Biochemist: What surface of the target does this antibody Fv cover? The target is a YgiT-type zinc finger domain-containing protein from unclassified Candidatus Altiarchaeales.

Target: MKEKEKCQFCGGILDHKKTNVDLRVNNEFIIFEDVPAKVCGQCGEKYFSAEVYTIIEERVKKKEDVKKVINVPVMCFPVSV

Starting design: VH: EVQLVESGGGLVQPGGSLRLSCAASGFSLLLHQMHWVRQAPGKGLEWVAYILPSGGSISYADSVKGRFTISADTSKNTAYLQMNSLRAEDTAVYYCARLLWLDGKLEVYWGQGTLVTVSS VL: DIQMTQSPSSLSASVGDRVTITCRASQSIGYALAWYQQKPGKAPKLLIYSADTLESGVPSRFSGSRSGTDFTLTISSLQPEDFATYYCQQYDRYTGRWTFGQGTKVEIK

Predicted complex (target, then binder):
């Protein structure tokens, strides 16, 4: 139930939400949309279940169910700042 | 069953190099932080470095920055610590450790450690 | 950089005594503090996480508390198997860097 789900870093209340997960793996950038998570309303920390981690890992390994591919610009930062 | 097994320790001269390995089983390194922690003989615990493979995140303790490189091979489920320009003060048991929040609980695992001795 | 100041460095106590070990963080870390027990030749064992949450399988004589940046590990009635070295550890969420206290060696008279 909802009576004990507190953030382990700040003590804030965890809300059940869906969130994006952005990964950098082997020079690839992969986005998971609508990932179930518990999110602290106070500090923003995200908590995932073991099942969610398993699904993400399998999808990254097999590269199945790709929704779309987007181009991501990689910008140079000036040498002298 | 989750296990972490360190290897690659041994005797090396000052200025030498060693590569430590931490083989993980029972979970994947891809989405989880992996840390190296060392303990000199008779001394306390000292954090050395961490890697989060899926986020490209790496950090080092100031005492080893520039000399040590942490990496991971997710296909082998193994993390590495490349140690260069070794000094006598790097002599320690090196542990790999994992800290992960799962289902409202902290999961913490340590390997058994591997001894690195830096001596003339 | 977050410093953890642990005290005392050692103590001697009798079986049945109440033992208190403290750590102070150099800045706010919220609840991001763990306590470990380490016996010679062994890896550290988690006792307490999130400052005051008891790890599964750890005896209830162990407890943790927080007041601001001051953290306390208490052993309510010391047992023969509790002689060991104890460490606090901060695990800051922003950097992922860990810092350990210097350790407290608990010796039984």
């Amino acid at each position: 139930m909802k009576e004990k789900e507190k953030c382990q870093f700040c003590g804030g209340i965890l809300d059940h939400k869906k969130t994006n997960v952005d990964l950098r793996v082997n020079n690839e950038f992969i986005i998971f949309e609508d990932v179930p998570a518990k999110v602290c309303g106070q500090c923003g920390e995200k908590y995932f279940s073991a099942e969610v981690y398993t699904i993400i890992e399998e999808r990254v390994k097999k590269k199945e169910d790709v929704k779309k591919v987007i181009n991501v610009p990689v910008m140079c930062f000036p040498v002298s700042v | 069953e989750v296990q972490l097994v360190e290897s690659g320790g041994g005797l090396v001269q000052p200025g030498g190099s060693l590569r430590l390995s931490c083989a993980a089983s029972g979970f994947s390194l891809l989405l989880h932080q992996m840390h190296w922690v060392r303990q000199a003989p008779g001394k306390g615990l000292e954090w050395v470095a961490y890697i989060l493979p899926s986020g490209g995140s790496i950090s080092y303790a100031d005492s080893v920055k520039g000399r040590f490189t942490i990496s991971a091979d997710t296909s082998k489920n193994t993390a590495y610590l490349q140690m260069n320009s070794l000094r006598a003060e790097d002599t320690a048991v090196y542990y790999c450790a994992r800290l992960l929040w799962l289902d409202g609980k902290l999961e913490v695992y340590w390997g058994q450690g591997t001894l690195v001795t830096v001596s003339s | 950089d977050i410093q953890m100041t642990q005290s005392p460095s050692s103590l001697s106590a009798s079986v049945g005594d109440r033992v208190t070990i403290t750590c102070r963080a150099s800045q706010s870390i919220g609840y991001a503090l763990a306590w470990y027990q380490q016996k010679p030749g062994k890896a550290p064992k988690l006792l307490i996480y999130s400052a005051d949450t008891l790890e599964s399988g750890v005896p209830s004589r162990f407890s943790g508390s927080r007041s601001g940046t001051d953290f306390t590990l208490t052993i309510s009635s010391l047992q023969p198997e509790d002689f060991a070295t104890y460490y606090c550890q901060q695990y800051d969420r922003y950097t992922g860097r860990w810092t350990f206290g210097q350790g407290t060696k608990v010796e039984i008279k």

Structural biologist: The heavy chain (HC) covers a helix bearing Tyr53 and a strand around Leu23, while its third loop joins the light chain (LC) around Gln8 and Phe9. Numbering is sequential along each chain, and residues without HC or LC are the target's. All structures and effects here come from a prediction model, and real binding may differ.

Biochemist: What does HC S54K with LC G30S+Y91W+R93S do?

Structural biologist: It is predicted to destabilize the complex. LC Arg93 lies against Phe9 and forms a salt bridge with Glu45, which a short, neutral serine cannot reproduce. The candidate has no reliable pose, so the cause is uncertain.

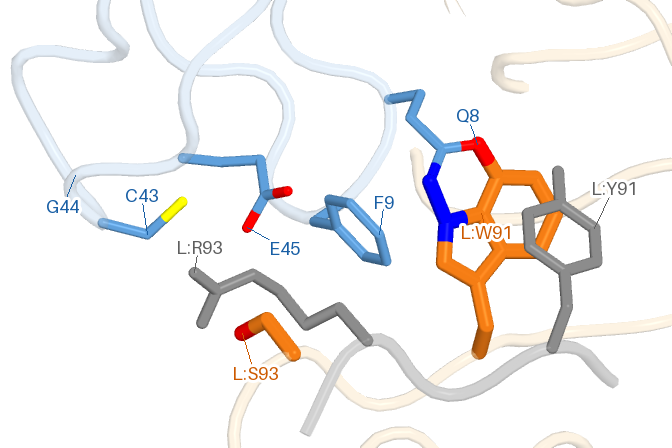
LC R93S and Y91W near Phe9 and Glu45, with old side chains gray, new ones orange and target residues blue. The close-ups each come from a single predicted structure, whose polar contacts are dashed; the discussion ignores those that don't recur across predictions.

Biochemist: And HC H32Y+S54L+L102P+E107H?

Structural biologist: A predicted loss, with the new contacts unresolved. HC Leu102 rests on Ala50 and Tyr53, and proline might shorten that reach and constrain the loop.

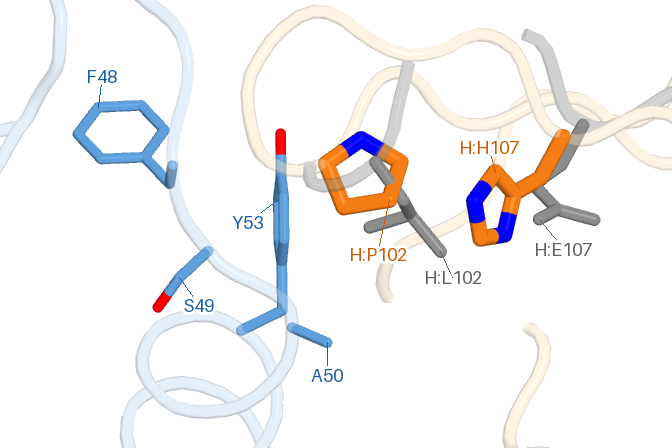
HC L102P and E107H, with Ala50 and Tyr53.

Biochemist: What about HC P53L+G55K+L102I?

Structural biologist: This is predicted to stabilize the complex and becomes the working design. HC Ile102 keeps the hydrophobic contact with Ala50 and Tyr53. HC Leu53 and Lys55 only graze Arg24, like their predecessors, with the lysine also brushing Asp22. HC His32 leaves Tyr53, but hydrogen bonds appear from HC Thr74 to Asn26 and from the HC Trp101 backbone to Tyr53. These may explain the gain, though no single change can be credited.

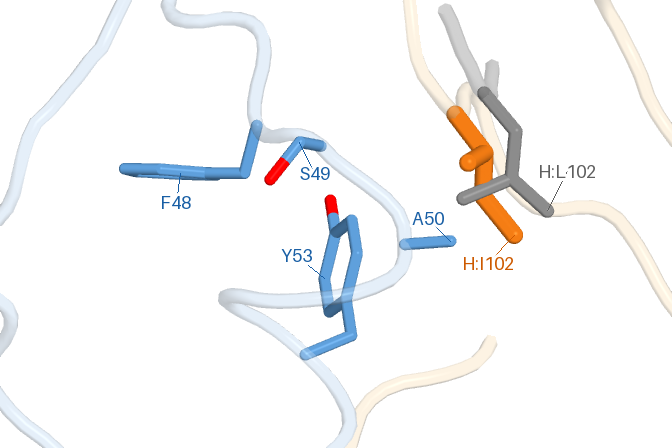
HC L102I beside Ala50 and Tyr53.

Biochemist: How does HC L31H+S54Y+G104F fare?

Structural biologist: The predicted loss is large. HC Leu31 nestles among Leu23, Tyr53, Ile56 and Glu57, a mostly hydrophobic patch that may suit a polar histidine poorly. Without a dependable pose, the added aromatic rings are equally suspect.

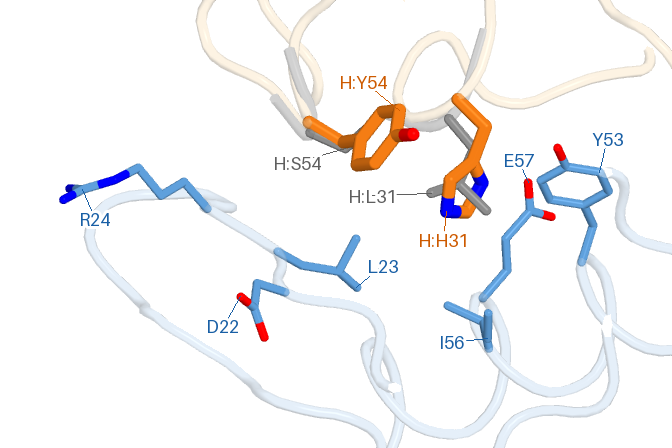
HC L31H and S54Y near Leu23, Arg24 and Tyr53.

Biochemist: Suppose we take HC L31N+I102F.

Structural biologist: That is predicted to destabilize the complex strongly. Its placement is unclear, but both changes disturb aliphatic contacts with Tyr53, one introducing a polar amide and the other a bulky ring.

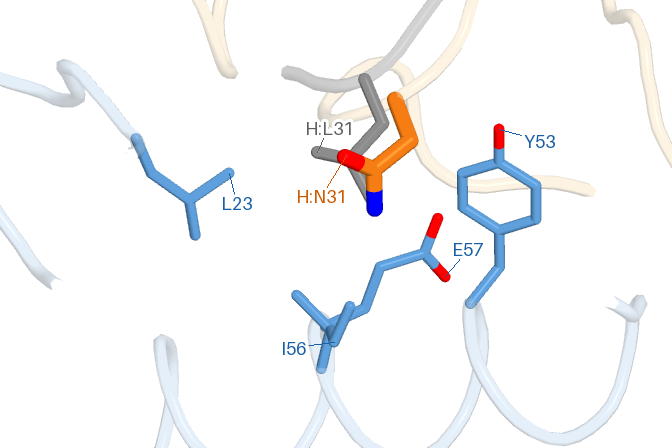
HC L31N among Leu23, Tyr53, Ile56 and Glu57.

Biochemist: What comes of HC S28Y+L31H+S54W with LC S50T?

Structural biologist: A predicted loss, again without a trustworthy structure. In the working design, HC Ser54 sits against Leu23 and pairs backbone to backbone with Arg24, where tryptophan could crowd it. HC Leu31 is also gone, and threonine's extra methyl could disturb the LC Ser50 hydrogen bonds to Gln8.

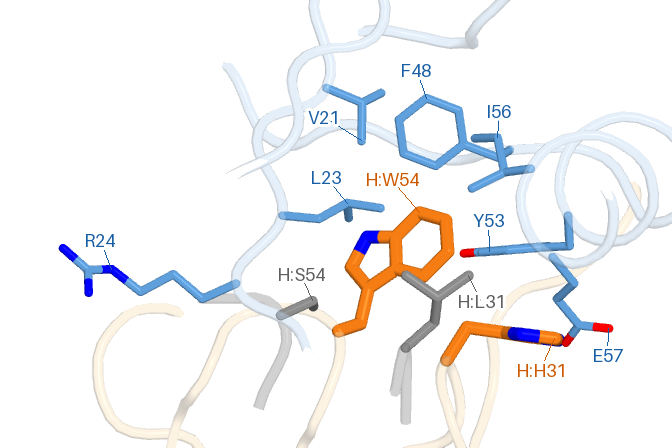
HC S54W and L31H, with Leu23, Arg24 and Ile56.

Biochemist: And HC L52N+W101Y+I102K?

Structural biologist: Those changes are predicted to destabilize the complex. HC Trp101 spans Gln8, Phe9 and Tyr47, and tyrosine offers less surface. Lysine brings charge to the hydrophobic contact of HC Ile102. Both explanations are tentative because the pose is unsettled.

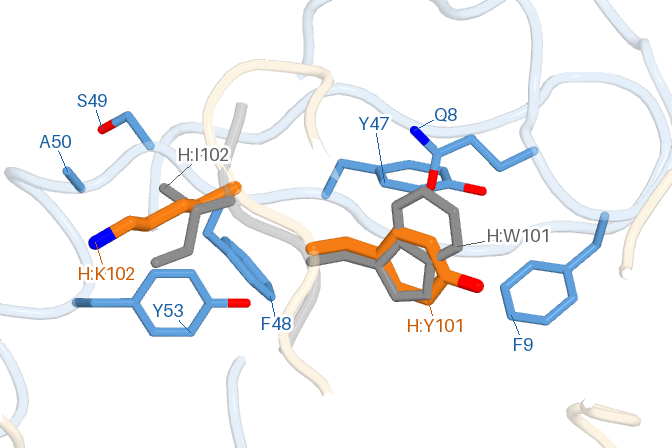
HC W101Y and I102K near Phe9, Tyr47 and Tyr53.

Biochemist: Where does HC L31P+G104P with LC S50F+R93V land?

Structural biologist: At a large predicted loss. The new arrangement is uncertain, but the candidate gives up the leucine by Ile56, the hydroxyl by Gln8 and the positive charge by Glu45. The prolines may also distort their loops.

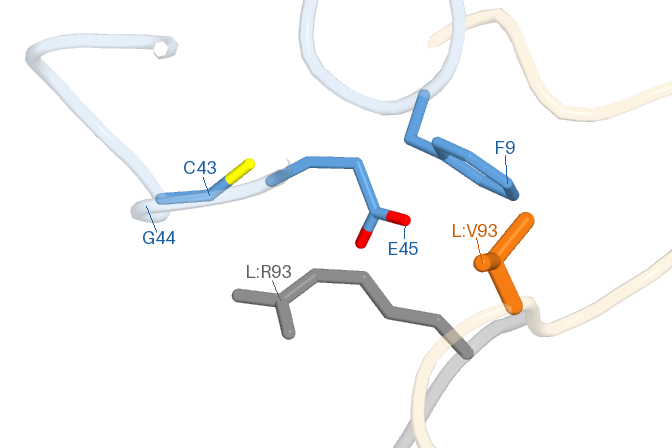
LC R93V near Phe9 and Glu45, overlaid on the earlier design's pose.

Biochemist: What about HC L100S with LC G30W+A32L+R93I?

Structural biologist: The prediction is a loss, with no clear binding geometry. HC Leu100 leans on Tyr53, which serine would cover poorly, and isoleucine cannot form the Glu45 salt bridge. The enlarged LC side chains might also crowd Phe9.

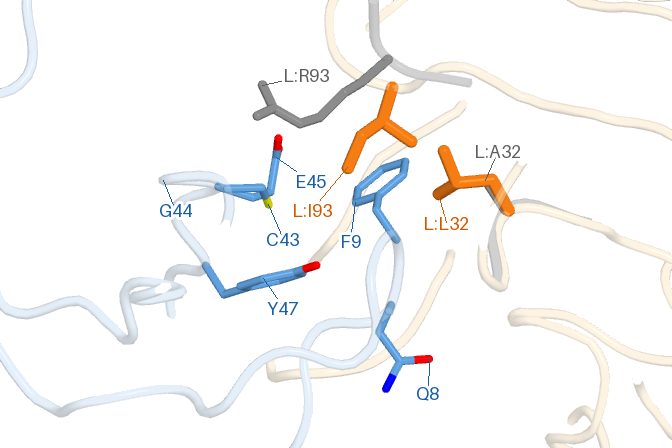
LC R93I and A32L near Gln8, Phe9 and Glu45, overlaid on the earlier design's pose.

Biochemist: How about HC E107D with LC Y91W?

Structural biologist: A predicted gain, so both enter the working design. LC Trp91 meets Phe9 as the tyrosine does, and neither acid at HC 107 makes steady contact with the target. The contacts don't explain the improvement.

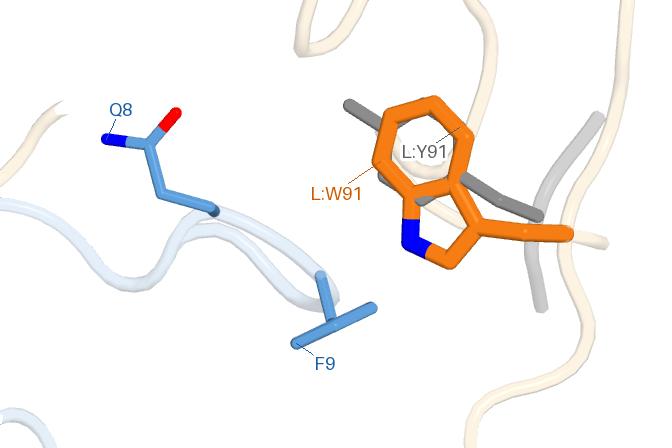
LC Y91W beside Gln8 and Phe9.

Biochemist: What happens with HC G56D and LC A32Q+S50I?

Structural biologist: They are predicted to destabilize the complex substantially. HC Asp56 now presses against Arg24, and LC Gln32 against Phe9. LC Ile50 touches Lys6 and Gln8 but loses serine's hydrogen bonds to Gln8, while HC Ile102 slips off Tyr53. The added contact apparently cannot make up for those losses.

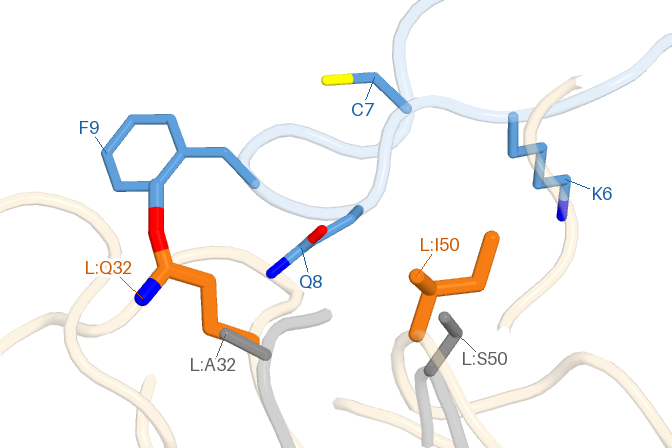
LC S50I and A32Q near Lys6, Gln8 and Phe9.

Biochemist: And HC L31F+I102F with LC Y49M?

Structural biologist: A large predicted loss. Both phenylalanines keep their predecessors' partners, and LC 49 still only skims Gln8. Hydrogen bonds appear from HC Ser28 to Glu57 and from the HC Leu106 backbone to Gln8. However, HC Leu100 leaves Tyr53, and HC Trp101 loses both its Gln8 contact and its bond to Tyr53. The rings may be displacing their neighbours.

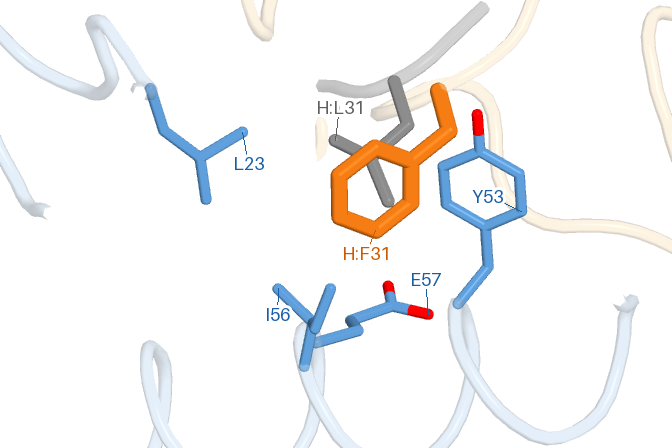
HC L31F among Leu23, Tyr53, Ile56 and Glu57.

Biochemist: What does HC L31Y+D103A with LC S50N give?

Structural biologist: It is predicted to destabilize the complex severely, and the model cannot place it reliably. HC Asp103 hydrogen bonds to the backbones of Phe48 and Ala50, and alanine offers no polar side chain there. The candidate also sacrifices HC Leu31 and LC Ser50, so the blame cannot be divided.

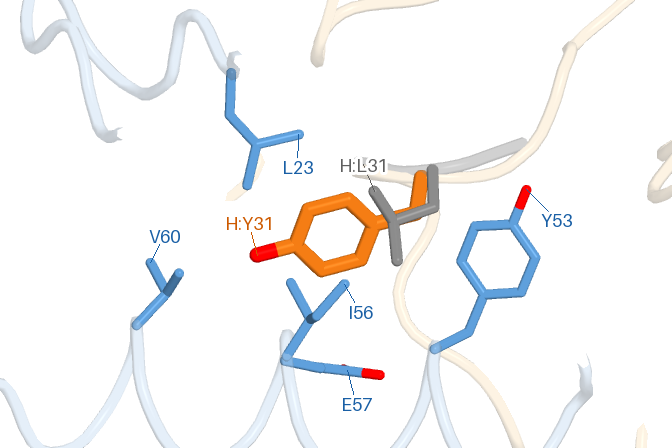
HC L31Y near Leu23, Tyr53, Ile56 and Val60.

Biochemist: What about HC H32W+L100Y+W101L?

Structural biologist: This brings a predicted loss. HC Tyr100 stays on Tyr53 and HC Trp32 just reaches Glu57. HC Leu101 keeps Gln8 and Tyr47 but loses Phe9 and the backbone bond to Tyr53, suggesting that tryptophan's breadth matters. New contacts from HC Ser28 to Glu57 and HC Asp103 to Lys38 do not compensate.

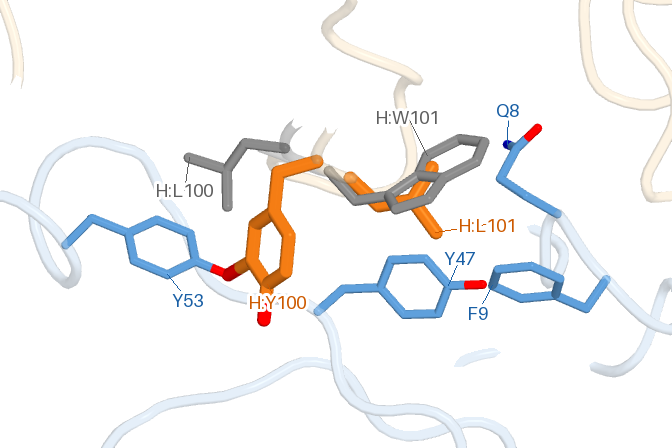
HC W101L and L100Y, with Phe9, Tyr47 and Tyr53.

Biochemist: How does HC H32Y+I102L+G104L with LC W91Y fare?

Structural biologist: It is predicted to stabilize the complex strongly and becomes the working design. Where glycine only brushes Gln8, HC Leu104 settles against Glu5, Gln8, Leu14 and Tyr47, and HC Asp103 gains a salt bridge with Lys38. HC Leu102 and LC Tyr91 return with the same partners, and HC Tyr32 makes no steady contact. The HC Trp101 bond to Tyr53, the LC Ser50 bond to the Gln8 backbone and the HC Asp103 contact with Ser49 disappear. The surface newly covered by leucine is the likeliest reason for the gain, though that change is not isolated.

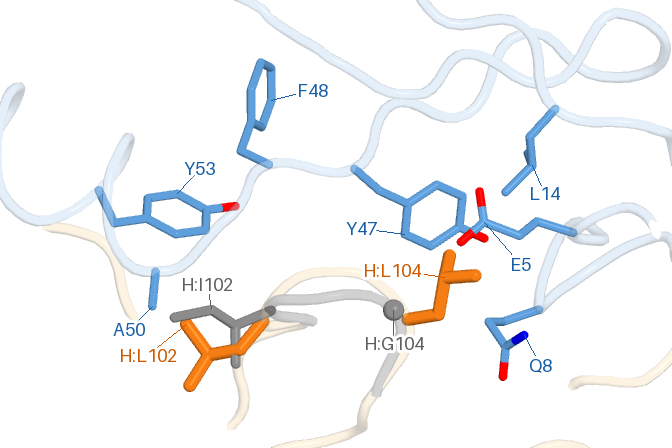
HC I102L and G104L, with Glu5, Leu14, Tyr47 and Tyr53.

Biochemist: And HC L104Y with LC I29L?

Structural biologist: A predicted loss. HC Tyr104 holds none of leucine's contacts steadily, perhaps because its ring does not fit, while LC 29 remains marginal to Phe9. HC Leu102 gains a backbone bond to Gln8, and HC Asp103 leans on Tyr47 and Phe48. Meanwhile, the HC Thr74 bond to Asn26, the LC Ser50 bond to Gln8 and the close fit of LC Arg93 against Glu45 are lost.

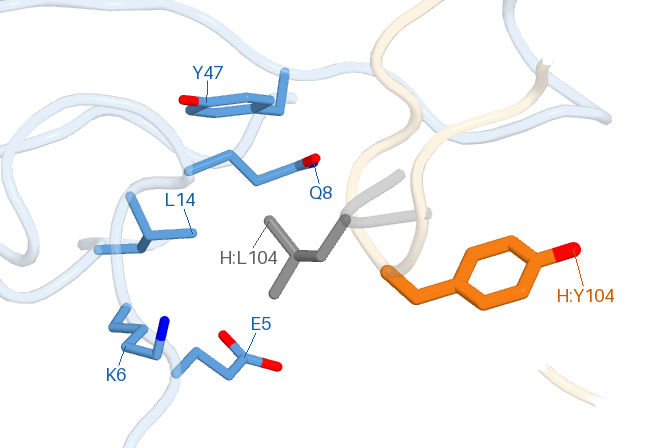
HC L104Y near Glu5, Gln8, Leu14 and Tyr47.

Biochemist: Which design is best overall?

Structural biologist: The one carrying HC H32Y+P53L+G55K+G104L+E107D with the original LC. It shows a large predicted gain over the start, and its interface is modelled with confidence.

Final design: VH: EVQLVESGGGLVQPGGSLRLSCAASGFSLLLYQMHWVRQAPGKGLEWVAYILLSKGSISYADSVKGRFTISADTSKNTAYLQMNSLRAEDTAVYYCARLLWLDLKLDVYWGQGTLVTVSS VL: DIQMTQSPSSLSASVGDRVTITCRASQSIGYALAWYQQKPGKAPKLLIYSADTLESGVPSRFSGSRSGTDFTLTISSLQPEDFATYYCQQYDRYTGRWTFGQGTKVEIK

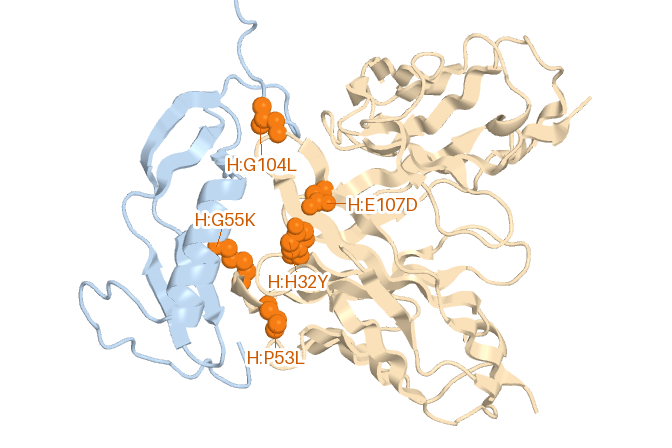
The whole final complex, with the target pale blue, the binder pale orange and side chains that differ from the start as orange spheres.

Biochemist: So what does this target want from a binder?

Structural biologist: The predictions favor aliphatic side chains around Tyr53, with leucine at HC 31 and 100 and leucine or isoleucine at HC 102. They favor leucine at HC 104, against Leu14 and Tyr47. Phe9 is best surrounded by aromatics: HC Trp101, LC Tyr31, and tyrosine or tryptophan at LC 91.

The favored polar partners are LC Ser50 for Gln8, LC Arg93 for Glu45 and HC Asp103 for Lys38, although that aspartate also sits near the like-charged Glu5. Along the strand, HC Ser54 and Lys55 bond to the backbones of Arg24 and Asp22.

Every candidate replacing HC Leu31, Ser54 or Trp101, or LC Ser50 or Arg93, is a predicted loss, as is every one with an aromatic ring or proline at HC 102 or 104. Those changes always come with others, so they are patterns to avoid, with each one's own cost unknown.